Interviewer: What is the target, and where is the site?

Designer: It is the guanine nucleotide exchange domain of translation elongation factor EF1B, from a TACK group archaeon. The site lies mostly on its beta strands.

Interviewer: The target sequence is: MDMAKMGLIYKINPREPGKETIDSIIYKIKEIAEELGGEFLDYKIEPIAFGLYSVTILVSVDESDEVFPSKFESNISNLGEVSSIENVGMTRL

The starting binder, a nanobody numbered sequentially along its chain, is: EVQLVESGGGLVQPGGSLRLSCVGSGRTISNRVMGWYRQAPGQEPEFLARIARDGTPGYADSVKGRFTISRDLAKSTVYLQMDYLKPEDTAVYYCNAVLLDQFSLAWGQGTQVTVSS

Co-folded model of the target and the binder:
Amino acid sequence: MDMAKMGLIYKINPREPGKETIDSIIYKIKEIAEELGGEFLDYKIEPIAFGLYSVTILVSVDESDEVFPSKFESNISNLGEVSSIENVGMTRL
Amino acid sequence: EVQLVESGGGLVQPGGSLRLSCVGSGRTISNRVMGWYRQAPGQEPEFLARIARDGTPGYADSVKGRFTISRDLAKSTVYLQMDYLKPEDTAVYYCNAVLLDQFSLAWGQGTQVTVSS
């Protein structure tokens, strides 16, 4: 029984600079994805300016799970360490 | 440039085992999400197994308990150990890598597995 998975790609901007902020955000993203039934697969950290970084993440979710994107985005945007979250792409896995 | 080459396929009797290898160019495998899929004639491609960036494996229900994904980063190789093979496992097996920067997948050319008496 194979169910198609959708790879969702998000760009997340932290509110503050520093590696500790990035590590905290990544840790919380992994927990939230799992709690909502998704799978945290990959991430990439990119410098923006003046010690600020953005994080690009890849999560997978059942293609049929229509509510995961809104719940995930809401939970991540409500983290005090997060300035913004944006869905920047998707790929069928 | 990402290049993936599968090997290890062949003919095996029902109940047998095979280990597939997926060799990547340069550092293709290192810290990348990698997966195994298969496609039988006249059917859609089927997900089998995936290994996340941190090494955590995941499996399709249809193969859980029989197939095991693993990797050897020093050899730039991802493996699929297939045990208790059945005729319905007959297919071309593909590995892939997630190219996060390109929002896309890189695919190998595939290796044939045939399970028959």

How are variants judged?

Designer: Each is compared with the reference, the best design so far. Structures and mutation effects alike come from computational prediction, not measurement.

Interviewer: What about Arg50 to Tyr with Ala52 to Met, in CDR2?

Designer: Predicted binding is much weaker. Both original residues rest against target Leu41. The variant cannot be placed reliably, so its contacts offer no explanation.

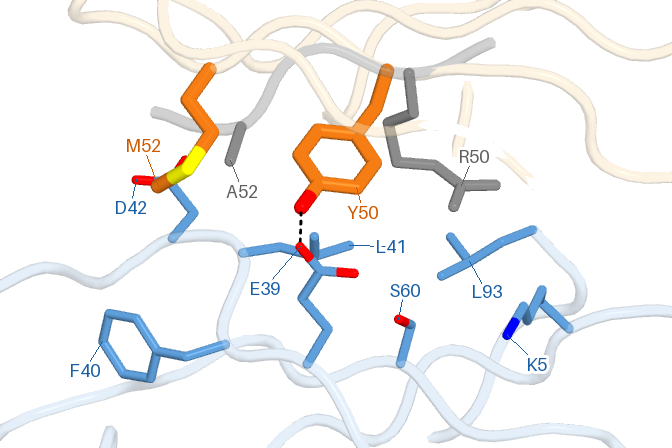
Arg50 to Tyr and Ala52 to Met, with old side chains gray, new ones orange, and target residues including Leu41 and Leu93 blue. The close-ups each come from a single predicted structure, whose polar contacts are dashed; the description keeps to bonds found in a majority of the models.

Interviewer: And Leu100 to Tyr with Ser104 to Thr, in CDR3?

Designer: That is a poorer predicted binder. Leu100 lies against target Ile9, Tyr43 and Thr56, while Ser104 grazes target Thr91. Where their replacements sit is uncertain, and neither can be blamed alone.

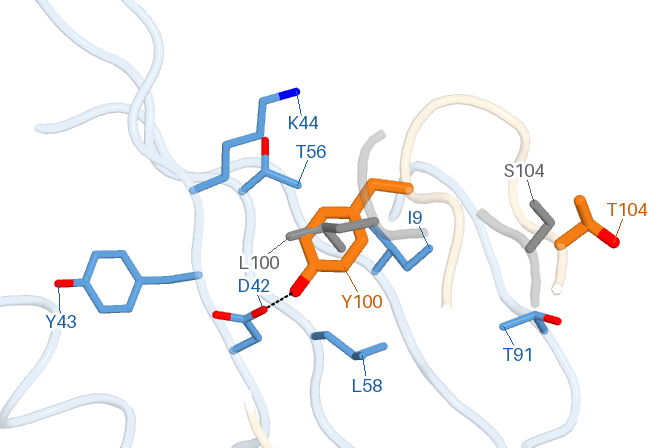
Leu100 to Tyr and Ser104 to Thr, with target Ile9, Tyr43, Thr56 and Thr91.

Interviewer: What of Val33 to Ile in CDR1 and Leu105 to Ile in CDR3?

Designer: The pair is predicted to impair binding. Val33 meets target Leu41 and Asp42, and Leu105 brushes target Thr91, Arg92 and Leu93. Although both mutations are conservative, no dependable bound arrangement emerges.

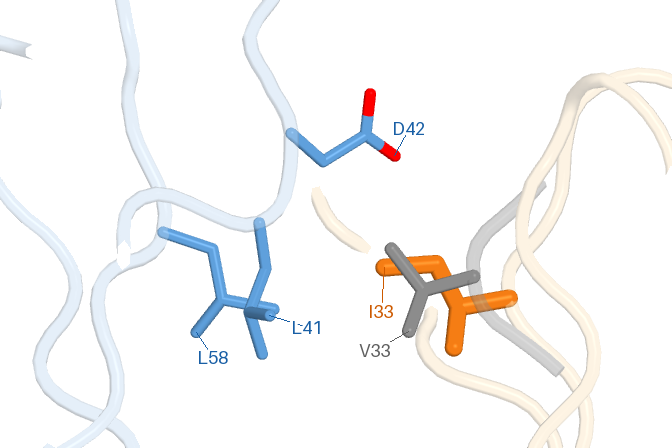
Val33 to Ile, with target Leu41, Asp42 and Leu58.

Interviewer: How about Phe103 to Tyr with Leu105 to Gln, in CDR3?

Designer: Predicted binding is stronger, and this becomes the reference. Tyr103 keeps the ring's contacts with target Ile9 and Val88, though not Gly89. Gln105 hydrogen-bonds to target Thr91 and the backbone of target Arg92, which a leucine side chain cannot do. That may outweigh the loss of binder Asp101's salt bridge to target Lys44, but neither mutation is isolated.

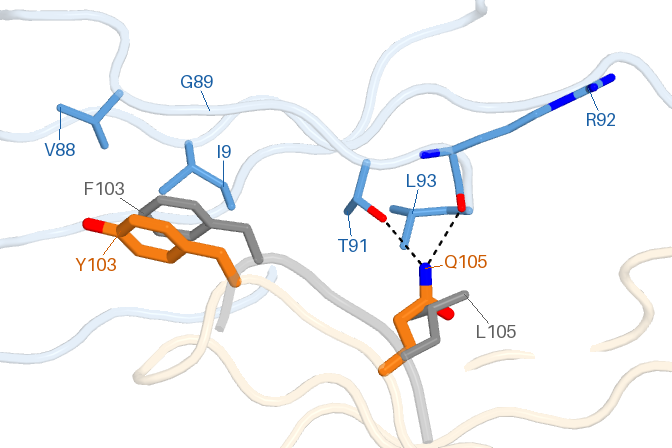
Phe103 to Tyr and Leu105 to Gln, with target Ile9, Val88, Thr91 and Arg92.

Interviewer: What does Gly58 to Ser do in CDR2?

Designer: It is predicted to improve binding and is carried forward. Glycine has no consistent contact, whereas serine just reaches target Glu39. So light a touch explains little; serine might also restrain the backbone.

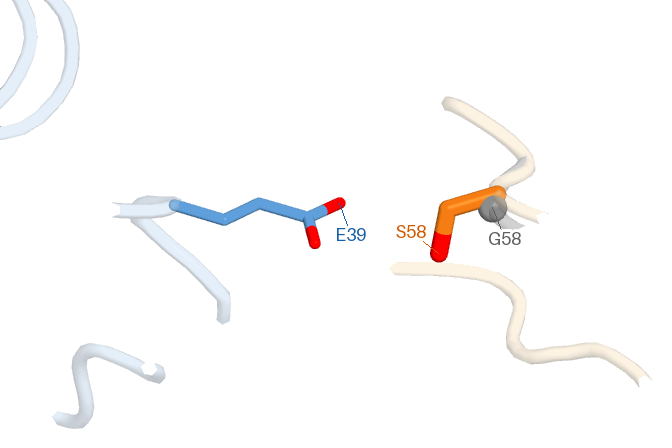
Gly58 to Ser, with target Glu39.

Interviewer: And Leu100 to Trp?

Designer: A much poorer predicted binder. Tryptophan keeps leucine's target partners, adds target Lys44, Ile57 and Leu58, and hydrogen-bonds to target Asp42. However, binder Tyr37, Val98 and Tyr103 lose target Leu93, Leu58 and Val88 respectively, with Val98 meeting Leu93 instead. The bulky ring seems to make its contacts at the expense of the surrounding fit.

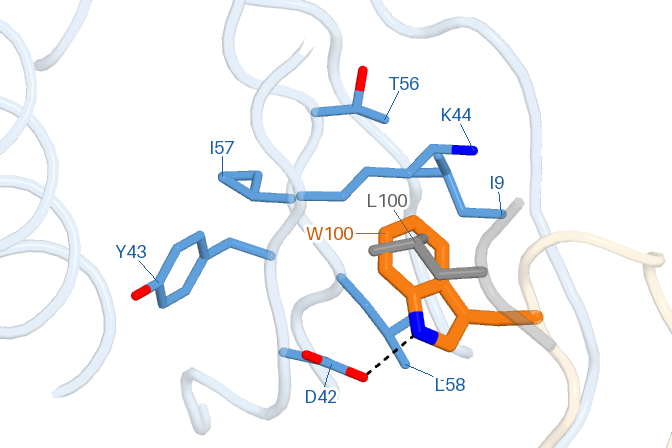
Leu100 to Trp, with target Asp42, Lys44, Ile57 and Leu58.

Interviewer: What about Ser58 to Gly with Asp101 to Ser?

Designer: Predicted binding is weaker. The touch on target Glu39 disappears, and in CDR3, Ser101 hydrogen-bonds to target Lys44 but lacks aspartate's complementary charge. Undoing the earlier gain at binder position 58 could be explanation enough.

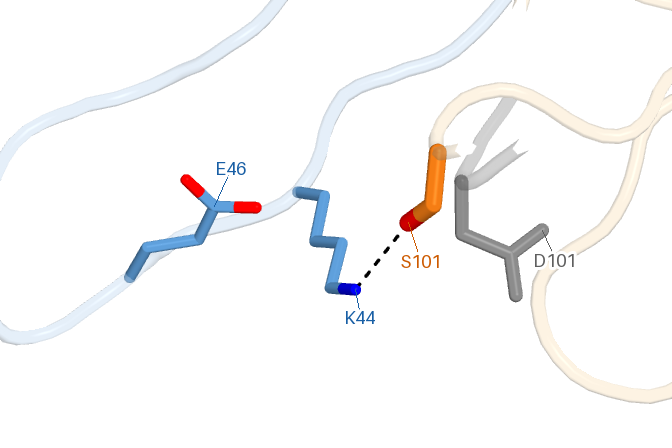
Asp101 to Ser, with target Lys44 and Glu46.

Interviewer: And Ala52 to Leu with Val98 to Ile, in CDR2 and CDR3?

Designer: This is a better predicted binder, and both mutations stay. Leu52 still meets target Leu41, and Ile98 target Leu58, so larger aliphatic groups may fit those leucines more snugly. The gain comes despite binder Val33 losing target Leu41, binder Arg50 losing target Leu93, and binder Arg53 losing its backbone hydrogen bond to Leu41.

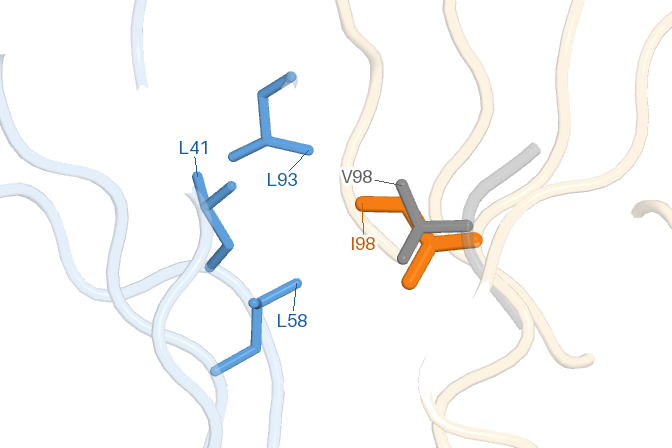
Val98 to Ile, with target Leu41, Leu58 and Leu93.

Interviewer: How does Tyr103 to Asn with Gln105 to Leu fare?

Designer: It is predicted to impair binding. The smaller Asn103 reaches target Ile9 but not Val88, and Leu105 gives up the hydrogen bonds to target Thr91 and Arg92. Either loss could matter.

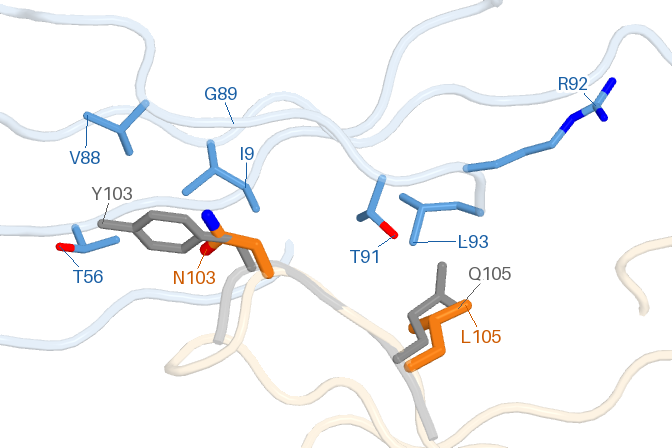
Tyr103 to Asn and Gln105 to Leu, with target Ile9, Val88, Thr91 and Arg92.

Interviewer: What about Leu100 to Trp on the current reference?

Designer: Predicted binding is weaker. Tryptophan again touches more of the target than leucine, and binder Ser58 and Tyr103 gain hydrogen bonds, but binder Gln105 loses its bond to target Thr91. Extra contacts need not mean a better fit.

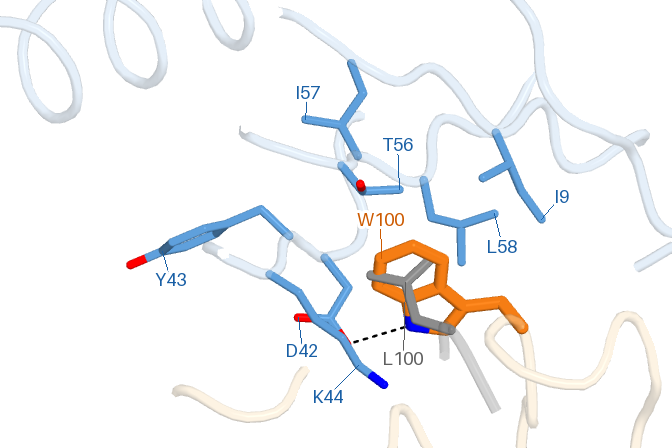
Leu100 to Trp, with target Ile9, Asp42, Tyr43 and Thr56.

Interviewer: And Arg53 to Pro, in CDR2, with Tyr103 to Trp?

Designer: Together they are predicted to impair binding greatly. Arg53 forms a salt bridge with target Asp42 and a hydrogen bond to target Tyr43's backbone; proline merely leans on Asp42. Trp103 retains target Ile9 and Val88, which makes the lost polar contacts the likelier cause, though unproven.

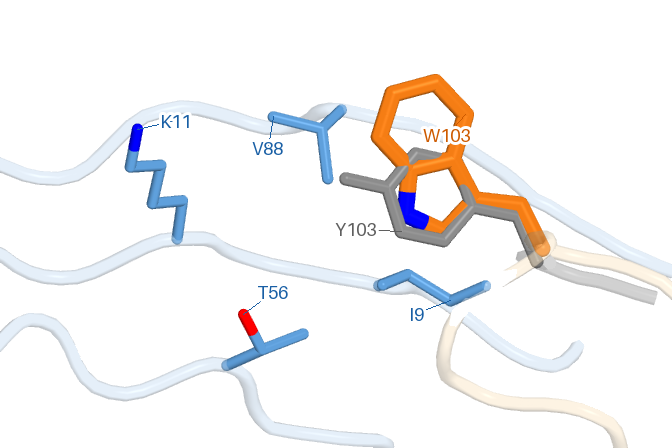
Tyr103 to Trp, with target Ile9 and Val88.

Interviewer: What about combining Arg50 to Leu, Leu100 to Arg and Asp101 to Glu?

Designer: Predicted binding is far weaker. In the reference, Arg50 meets target Leu41, Leu100 sits among target Ile9, Asp42, Tyr43 and Thr56, and Asp101 grazes target Lys44. Burying arginine in leucine's place could be costly, but there is no trustworthy placement to support that.

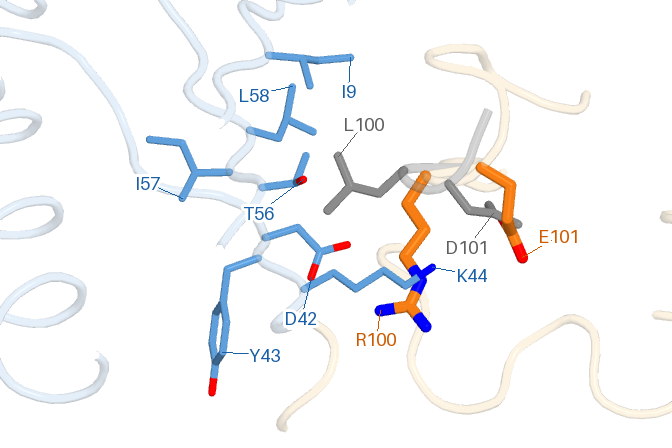
Leu100 to Arg and Asp101 to Glu, overlaid on the reference pose, with target Ile9, Tyr43 and Lys44.

Interviewer: And Arg53 to Lys, Pro57 to Thr and Asp101 to Glu?

Designer: That gives a better predicted binder and a new reference. Lys53 preserves arginine's bonds to target Asp42 and Tyr43. Binder position 57, in CDR2, has no lasting contact either way. Glu101 settles against target Lys44, perhaps through its longer reach, although the credit cannot be divided.

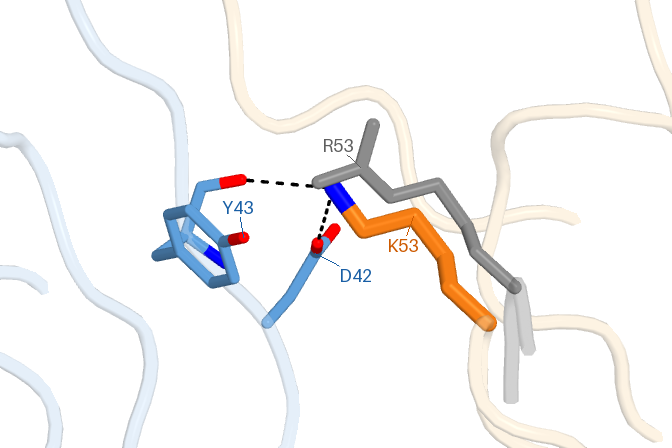
Arg53 to Lys, with target Asp42 and Tyr43.

Interviewer: What happens with Leu52 to Met, Ile98 to Met and Ser104 to Asn?

Designer: Predicted binding is much weaker. Their target partners remain Leu41, Leu58 and, faintly, Thr91, so the contacts do not explain it. Flexible methionines may fit less firmly than branched side chains.

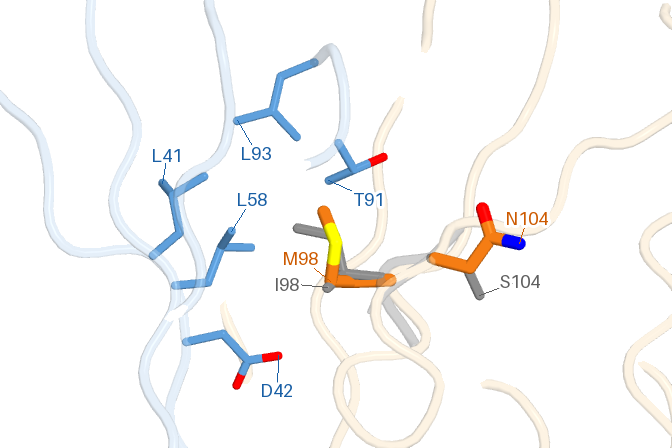
Ile98 to Met and Ser104 to Asn, with target Leu58 and Thr91.

Interviewer: And Leu52 to Phe with Leu100 to Val?

Designer: The variant is a far poorer predicted binder. It enlarges the side chain facing target Leu41 and shortens the one reaching target Ile9, Tyr43 and Thr56. Either could spoil the fit, but the new geometry is unresolved.

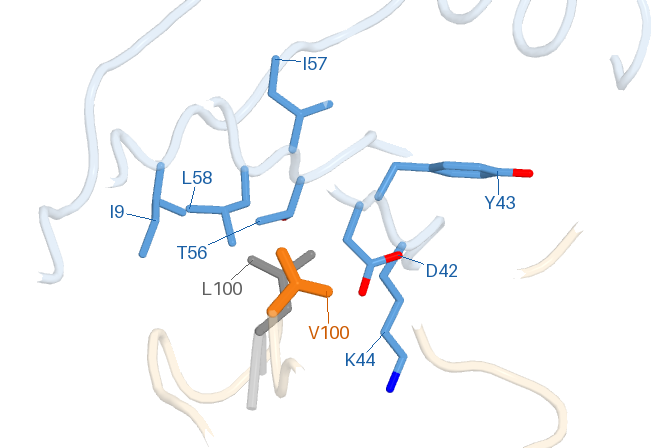
Leu100 to Val, with target Ile9, Tyr43 and Thr56.

Interviewer: What does Val33 to Gln do?

Designer: It is predicted to impair binding sharply. Glutamine keeps valine's contact with target Asp42 and adds a backbone hydrogen bond there, while binder Glu44 gains a salt bridge to target Arg92. These gains leave the result unexplained; a longer polar side chain may be hard to accommodate.

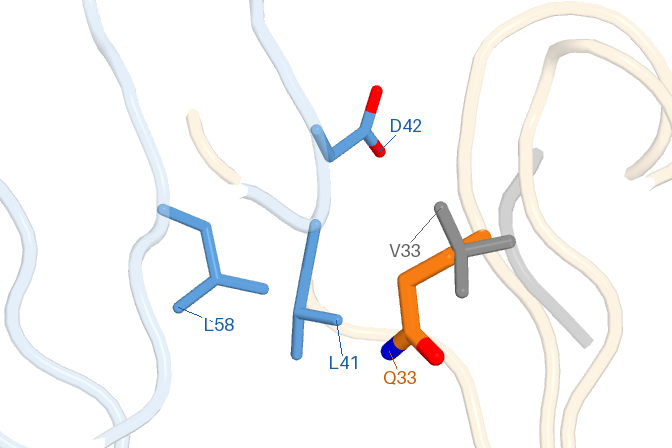
Val33 to Gln, with target Leu41, Asp42 and Leu58.

Interviewer: And Arg50 to Ile?

Designer: Predicted binding is far weaker. Arg50 lies against target Leu41, and with isoleucine the nanobody has no reliable position. This mutation stands alone, so hydrophobicity apparently cannot replace arginine's length or charge.

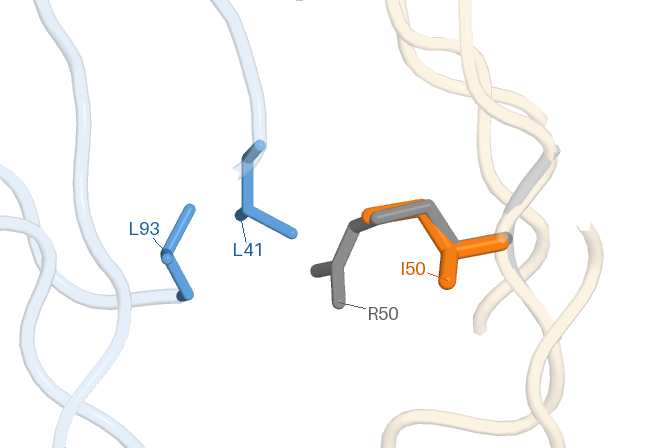
Arg50 to Ile, overlaid on the reference pose, with target Leu41 and Leu93.

Interviewer: How about Val33 to Pro?

Designer: Predicted binding is essentially unchanged, and Val33 stays. Proline, also compact and nonpolar, keeps the contact with target Asp42. Binder Lys53 and Ile98 gain packing against target Tyr43 and Leu93, without evident benefit.

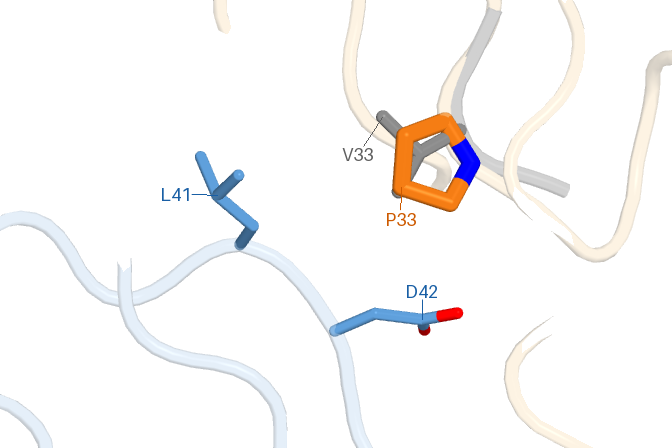
Val33 to Pro, with target Leu41 and Asp42.

Interviewer: Which design is best overall?

Designer: The one carrying Leu52, Lys53, Thr57, Ser58, Ile98, Glu101, Tyr103 and Gln105. It is a far better predicted binder than the start, with a confidently modelled interface. Its sequence is: EVQLVESGGGLVQPGGSLRLSCVGSGRTISNRVMGWYRQAPGQEPEFLARILKDGTTSYADSVKGRFTISRDLAKSTVYLQMDYLKPEDTAVYYCNAILLEQYSQAWGQGTQVTVSS

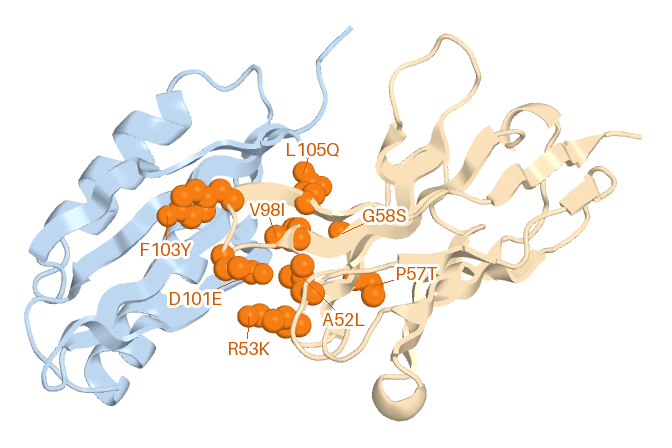
The final complex, with the target pale blue, the binder pale orange and side chains that differ from the start as orange spheres.

Interviewer: So what does this target want from a binder?

Designer: The predictions favor fitted hydrophobic contacts: binder Leu52 against target Leu41, Ile98 against target Leu58, Leu100 by target Ile9 and Tyr43, Tyr103 over target Ile9 and Val88, and the unvaried framework Tyr37 on target Leu93.

They also favor complementary polar groups on the binder: a positive charge at 53 for target Asp42, glutamate at 101 beside target Lys44, and glutamine at 105 for target Thr91 and Arg92. Keeping binder Arg50, Ser58 and a compact valine or proline at 33 is preferred too.

They disfavor tryptophan at binder position 100, glutamine at 33 and isoleucine at 50. Other replacements of Arg50 or Leu100, methionine at 52 or 98, phenylalanine at 52 and proline at 53 are suspect, though seen only in combinations.